# Reshaping a nanobody against the IS66 accessory protein TnpB

A tryptophan on a beta strand marks this binding site, alongside a tyrosine, several aliphatic side chains, glycine-containing loops and a helix. The target is TnpB, an accessory protein of an IS66 family insertion sequence element from Verrucomicrobium, and the binder is a nanobody.

Target sequence: MLSFSGSLKVFIALQSCDMRAGVGTLQGMVSAQLQDDPRSGSLFVFSNRRHSVLKILYWDGSGWWLLAKRLEQGTFSWPAVADPAQTKLALAPQALAMLTDGIDLRGAKMRPWYERETG

Starting nanobody: QVQLQESGGGLVQPGGSLRLSCAASGSSISNSIVGWYRQAPGKQREPVAISRVGGRTEYAEPVKGRFTISRDNAQNKVYLQMNSLKPEDTAVYYCWLLNLPQLSLSWGQGTQVTVSS

The predicted pose of the binder on its target:
Amino acid sequence: MLSFSGSLKVFIALQSCDMRAGVGTLQGMVSAQLQDDPRSGSLFVFSNRRHSVLKILYWDGSGWWLLAKRLEQGTFSWPAVADPAQTKLALAPQALAMLTDGIDLRGAKMRPWYERETG
Amino acid sequence: QVQLQESGGGLVQPGGSLRLSCAASGSSISNSIVGWYRQAPGKQREPVAISRVGGRTEYAEPVKGRFTISRDNAQNKVYLQMNSLKPEDTAVYYCWLLNLPQLSLSWGQGTQVTVSS
């Protein structure tokens, strides 16, 4: 079982990619770099080096979605980790919404999604 | 801004059925991933069901075969049909929606389901 059924999983790619990348290239990155299943139904989130554009790759069971957002001003606050071997970061869905609005996940409300609350 | 309103909860005997409804306003559900979570008192919130764009559905193991998620895009509603209910299904049930074009996530206020003889 590669994913928890009934749950939306979101993964952010920590390495940048060329924003001309299409579905085929991004599928390859999920498999090869993130070591994950691009057809799992998880949302895989990518950005360029400057973090001015993001793309989300999503398999819906019958087809591929590729969503793109370019900020008119500013950059996305992309998470960074010290471990160069880490290639992805799991996000709660509400953290994705904050990221796509340009909210700094480290400075704003990183704790709610990182420190899961029981009950 | 998307708003979600759950309804259909209540008290039901073991073995009974309930149909939860979640009415969305402010955005179309047709381009959204939608789902249900539940939370019993003193327990971790857990996923129940998800309906992906394109019609694929997934269920948590405890509810497979008993619960069915569906949507009515024309009425902008999401449903959870719950059959063969057990006391372990007692929880507050929350619907949620991720609108893909806007990348916005919304949660409902929850509806109580109680399964007791």

Nothing here is measured in a lab: every structure and outcome is a computed prediction. Residues are numbered sequentially along each chain, without an antibody numbering scheme. Substitutions are always in the nanobody, and each variant is compared with its parent, the best design up to that point.

## L100Y and L103D

In CDR3, Leu100 packs against target Tyr58, Trp65 and Leu67, and Leu103 against target Ile56, Leu67 and Thr100. Are L100Y and L103D likely to reinforce the interaction?

No, they likely undermine it, and no reliable pose emerges. Burying a charged aspartate on this greasy surface is probably costly, though the tyrosine may share the blame.

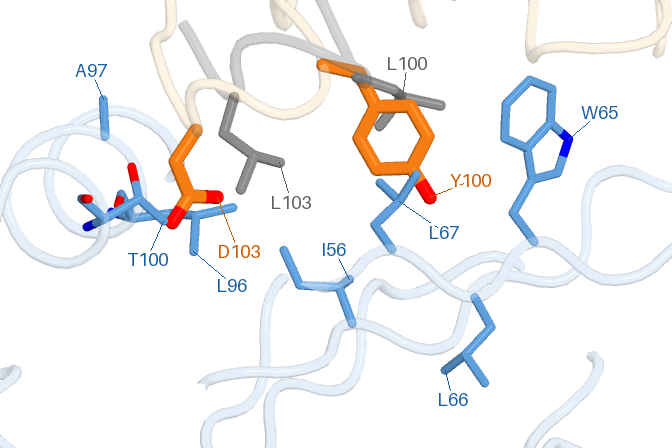
L103D and L100Y laid onto the parent's pose (old side chains gray, new ones orange), with target residues including Ile56, Trp65 and Leu67 in blue. Only one of the repeated predictions is pictured each time, with dashes for its possible hydrogen bonds; a bond that most other predictions lack is treated as absent in the text.

## R52Y, V53K and E58S

In CDR2, Arg52 hydrogen-bonds to the target's Gly41 backbone and lies against its Gly41 and Tyr58. Val53 contacts target Asp60 and Trp65, while the nanobody's Glu58 grazes target Ser5, Gly6 and Ser40. With R52Y, V53K and E58S, is binding predicted to drop?

Yes, it is, and the complex cannot be placed with confidence. Losing arginine's hydrogen bond or crowding the tryptophan with lysine could be responsible.

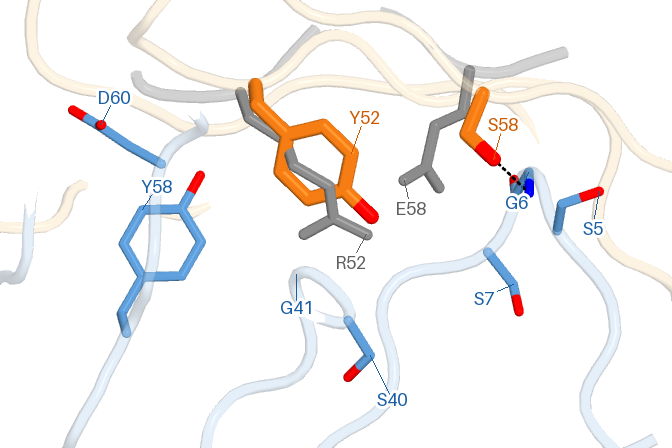
R52Y and E58S near target Ser5, Ser40, Gly41 and Tyr58.

## G54S

Gly54 in CDR2 only brushes target Asp60 and Ser62. Is the G54S variant predicted to bind worse than its parent?

No, they are comparable. Ser54 packs on target Asp60 and hydrogen-bonds to its backbone, and the nanobody's Leu103 gains a backbone hydrogen bond to target Thr100. These additions bring no clear benefit, so the parent stays.

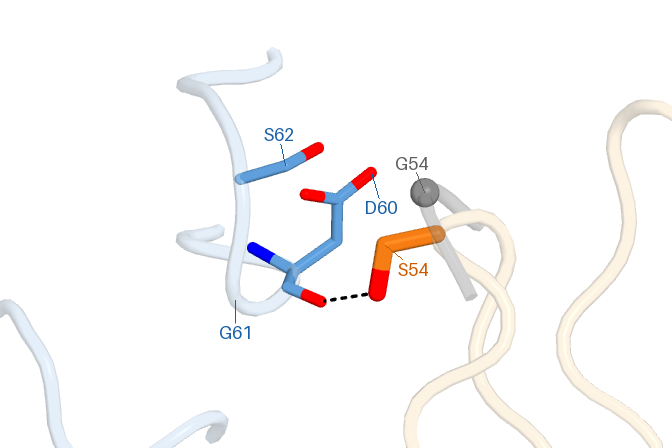
G54S beside target Asp60, Gly61 and Ser62.

## I33T and Y59F

Ile33 in CDR1 rests on target Tyr58, and the backbone of Tyr59 in CDR2 hydrogen-bonds to target Ser5. Should I33T with Y59F be considered a downgrade?

Yes, a predicted downgrade, with no dependable pose. Phenylalanine can still make a backbone bond, so suspicion falls more on threonine, a smaller and more polar partner for the target's ring.

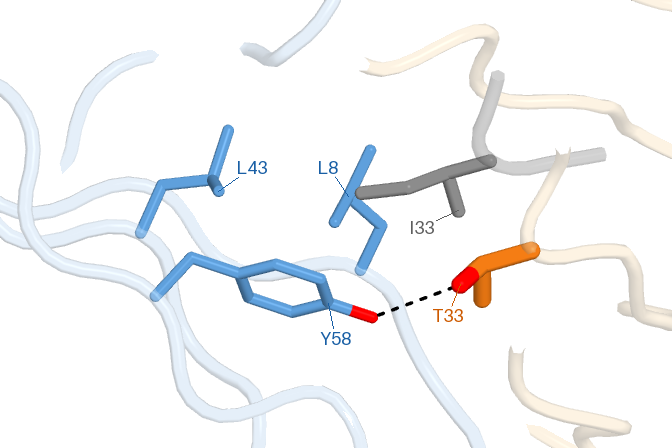
I33T near target Leu8, Leu43 and Tyr58.

## L100F and L105F

Leu100 sits on target Tyr58, Trp65 and Leu67, while Leu105, also in CDR3, meets the target helix at Pro93 and Gln94. Do L100F and L105F bring a gain in affinity?

Yes, predicted affinity improves, and this variant becomes the parent. Phe100 contacts target Tyr58 and Leu67, Phe105 keeps its helix partners, and Leu103 now reaches target Leu96. Broader nonpolar side chains may fill the interface better, though neither can be credited alone.

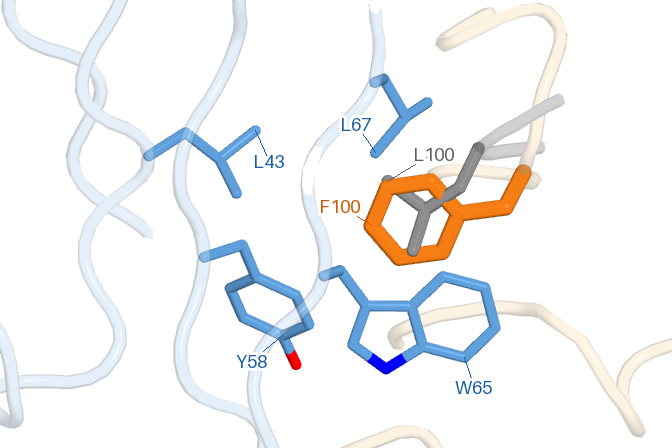
L100F among target Leu43, Tyr58, Trp65 and Leu67.

## V53P, S104Y and F105I

Val53 leans on target Trp65, Ser104 in CDR3 hardly reaches target Ala97, and Phe105 covers target Pro93 and Gln94. How do V53P, S104Y and F105I alter the interaction?

The modelled interaction is enhanced, and all three carry forward. Pro53 stays on target Trp65, Tyr104 packs on target Ala97, and Ile105 contacts target Pro93 and Trp113. Nanobody Asn31 also reaches target Trp65, and Gly54 and Gly55 bond backbone to backbone with target Asp60, although some packing elsewhere is lost. Proline may steady CDR2 while tyrosine covers more of the helix.

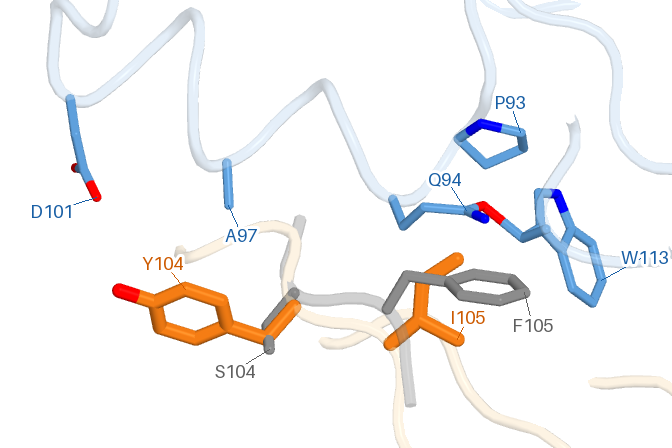
F105I and S104Y near target Pro93, Gln94, Ala97 and Trp113.

## R52L and L98V

Arg52 still bonds to the target's Gly41 backbone and now packs on its Gly41 and Asp60. Leu98 in CDR3 skims target Leu8 and Leu43. Are R52L and L98V likely to strengthen the interaction?

No, they likely weaken it greatly, leaving no trustworthy pose. Leucine offers no side-chain hydrogen bond at a polar spot, and the shorter valine may leave a gap.

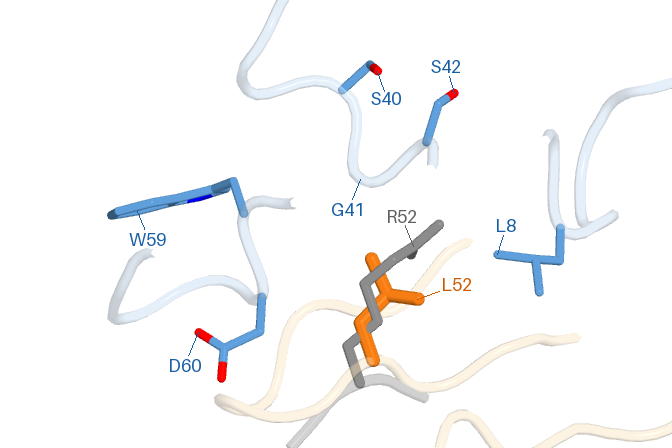
R52L laid onto the parent's pose, near target Ser40, Gly41 and Asp60.

## Y59S and W96M

Tyr59 bonds through its backbone to target Ser5, and Trp96 in CDR3 packs against target Leu8 and Trp113. Assuming Y59S and W96M are introduced, is binding predicted to fall?

Yes, steeply. Ser59 loses the bond and only grazes target residues 4 to 6, Met96 has no stable contact, and framework Pro47 leaves target Gly6. The two large rings probably help support this edge of the interface.

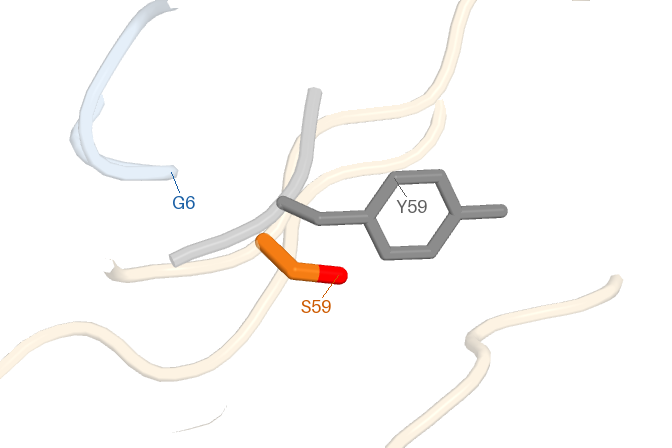
Y59S beside target Gly6.

## I50L, G55P and P101G

Ile50 in CDR2 lies along target Gly6, Ser7 and Leu8. Gly55 shares a backbone hydrogen bond with target Asp60, and Pro101 in CDR3 lightly touches target Leu67. Is the I50L, G55P and P101G variant expected to bind worse?

Yes, far worse, and its position is uncertain. Proline restricts the backbone and lacks an amide hydrogen, while glycine adds flexibility, so either loop may lose its shape.

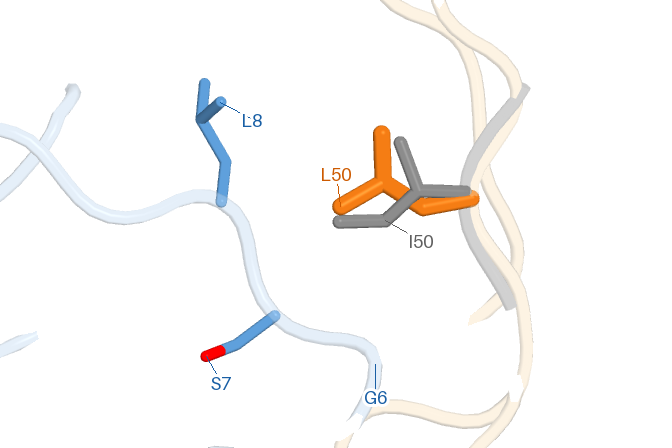
I50L laid onto the parent's pose, beside target Gly6, Ser7 and Leu8.

## I50W, W96Y and I105H

Ile50 and Trp96 both contact target Leu8, while Trp96 and Ile105 share target Trp113. Ile105 also meets target Pro93. Do I50W, W96Y and I105H amount to a downgrade?

Yes, a large predicted downgrade, without a credible pose. Tryptophan may be too bulky at 50, and the other substitutions make nonpolar contacts more polar.

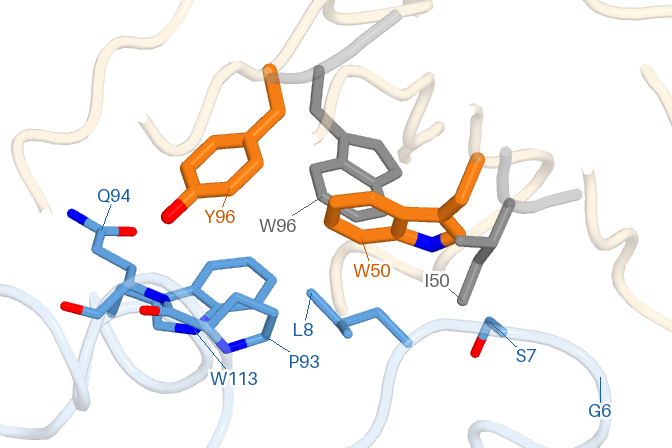
I50W and W96Y near target Gly6, Leu8, Pro93 and Trp113.

## G54S in the Pro53 background

In this parent, Gly54 hydrogen-bonds through its backbone to target Asp60. Is G54S a gain-of-affinity substitution here?

No, predicted affinity falls sharply, and no convincing pose remains. The same substitution is neutral in the starting design. With Pro53 next door and the loop closer to the target, the backbone may now need a conformation that only glycine adopts easily.

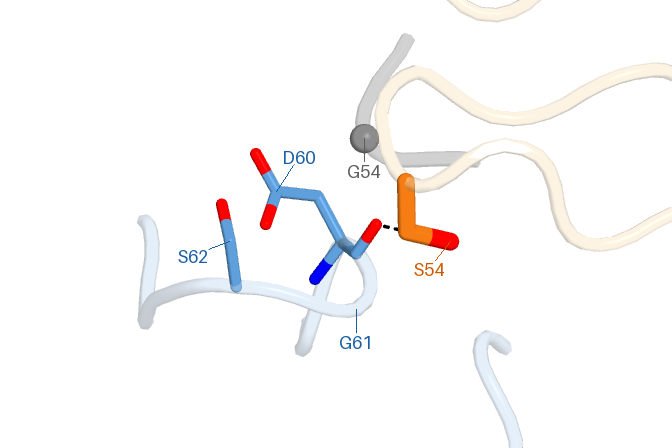
G54S near target Asp60, Gly61 and Ser62.

## F100M

Phe100 packs against target Tyr58. How does F100M change the interaction?

The computed interaction is greatly diminished. Met100 touches target Tyr58 and Leu67, and other contacts appear, although Gly55 loses its bond to target Asp60. The contacts alone do not explain so large a loss. A flat, rigid ring plausibly suits the tyrosine better than a flexible chain does.

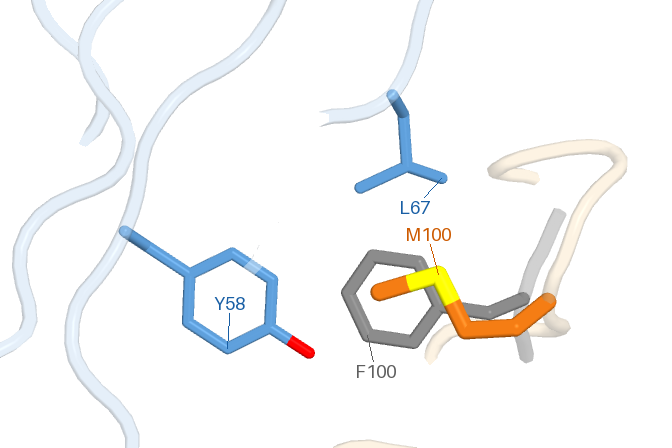
F100M beside target Tyr58 and Leu67.

## P53V and I105L

Pro53 rests on target Trp65, and Ile105 on target Pro93 and Trp113. Are P53V and I105L, which restore the starting residues, likely to reinforce the interaction?

No, they likely undermine it severely. Both positions keep their partners, and Leu105 adds target Gln94. However, Gly54, Gly55 and Arg56 each lose a backbone hydrogen bond to target Asp60, which suggests that proline helps position CDR2.

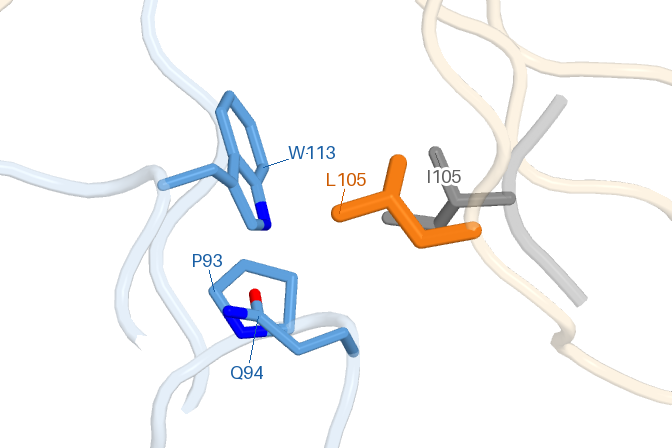
I105L among target Pro93, Gln94 and Trp113.

## P53V and I105F

Starting again from Pro53 on target Trp65 and Ile105 on target Pro93 and Trp113, suppose P53V is paired with I105F. Is binding predicted to drop?

Yes, though less than with leucine at 105. Phe105 trades target Trp113 for Gln94, Asn31 leaves target Trp65, and Gly54 and Gly55 lose backbone bonds to target Asp60. The repeated loosening of CDR2 points toward the shared P53V, without isolating it.

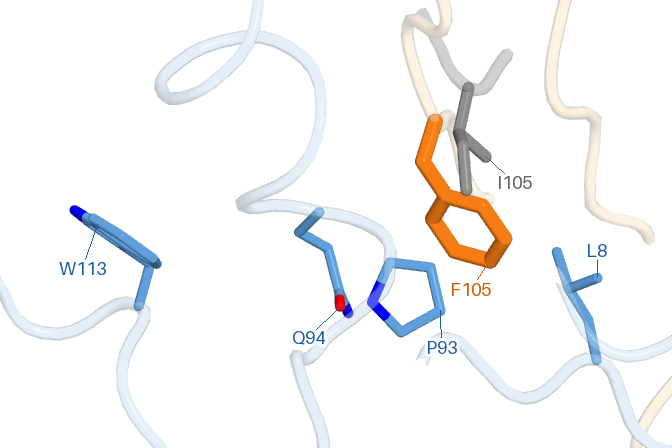
I105F near target Pro93, Gln94 and Trp113.

## R52M and G54L

Arg52 bonds to the target's Gly41 backbone, and Gly54 to target Asp60. Is the R52M and G54L variant predicted to be the poorer binder?

Yes, by a wide margin, with no well-defined pose. Since serine alone is damaging at 54 in this parent, leucine could account for the loss. Methionine also gives up arginine's hydrogen bond.

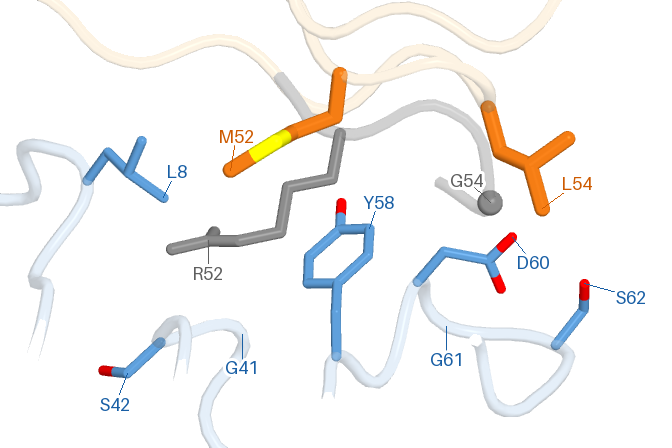
R52M and G54L near target Gly41, Tyr58 and Asp60.

## P53V and F100L

Pro53 contacts target Trp65, and Phe100 contacts target Tyr58. Should reverting both, with P53V and F100L, count as a downgrade?

Yes, a major one in the prediction, and the nanobody finds no reliable placement. As with methionine, losing the ring at 100 probably hurts, and CDR2 may loosen as well.

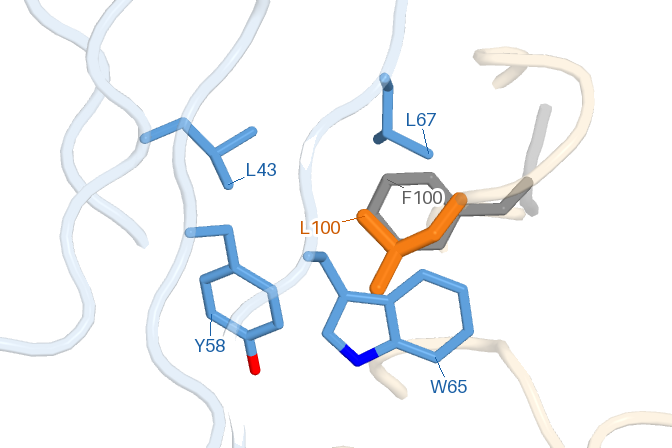
F100L among target Leu43, Tyr58, Trp65 and Leu67.

## R52H

Arg52 packs on target Gly41 and Asp60 and bonds to the Gly41 backbone. Is R52H a gain-of-affinity substitution?

Yes, predicted affinity improves, and the substitution is kept. His52 retains the packing and now both contacts and hydrogen-bonds to target Tyr58. Pro53 shifts from target Trp65 to Asp60, and Phe100 picks up target Trp65. Gly55 and Arg56 lose their backbone bonds to target Asp60, so those appear dispensable. A compact polar ring seems to fit well here. Tyrosine, leucine and methionine at 52 come only with other substitutions, so their own effects remain uncertain.

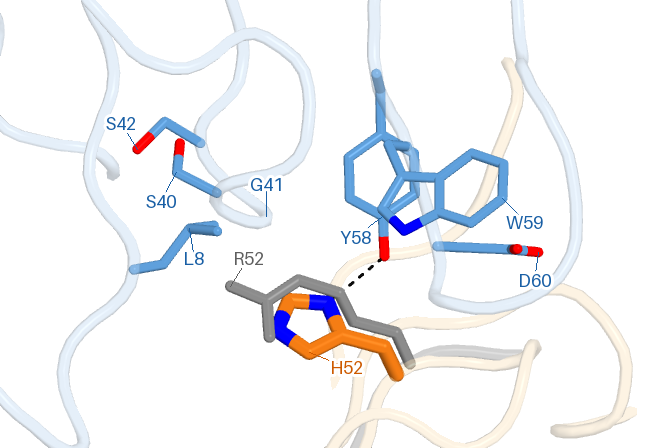
R52H near target Gly41, Tyr58 and Asp60.

## What this target wants from a binder

The best design carries R52H, V53P, L100F, S104Y and L105I. It is predicted to bind far better than the start, with a moderately confident interface.

Final nanobody: QVQLQESGGGLVQPGGSLRLSCAASGSSISNSIVGWYRQAPGKQREPVAISHPGGRTEYAEPVKGRFTISRDNAQNKVYLQMNSLKPEDTAVYYCWLLNFPQLYISWGQGTQVTVSS

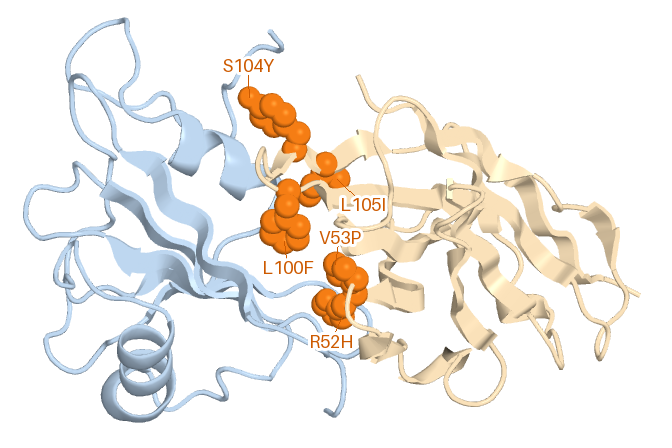
The final complex, with the target pale blue, the nanobody pale orange and side chains that differ from the start as orange spheres.

On the target's strands, the predictions favor an aromatic Phe100 against Tyr58, Trp65 and Leu67, with the nanobody's Ile33 and a hydrogen-bonding His52 also meeting target Tyr58. At target Asp60, they favor Pro53 followed by Gly54, whose backbone supplies the hydrogen bonds.

Along the helix, they favor largely nonpolar cover: Leu103 on target Leu96, Tyr104 on target Ala97, and Ile105 on target Pro93 and Gln94. Around target Leu8, they favor keeping Ile50 and Trp96.

The clearest things to avoid are methionine at 100 and a side chain at 54 in the Pro53 loop. More tentatively, because the evidence comes from combined substitutions, the predictions disfavor charge at 103, a polar residue at 33, extra bulk at 50, a smaller residue at 96 and proline at 55.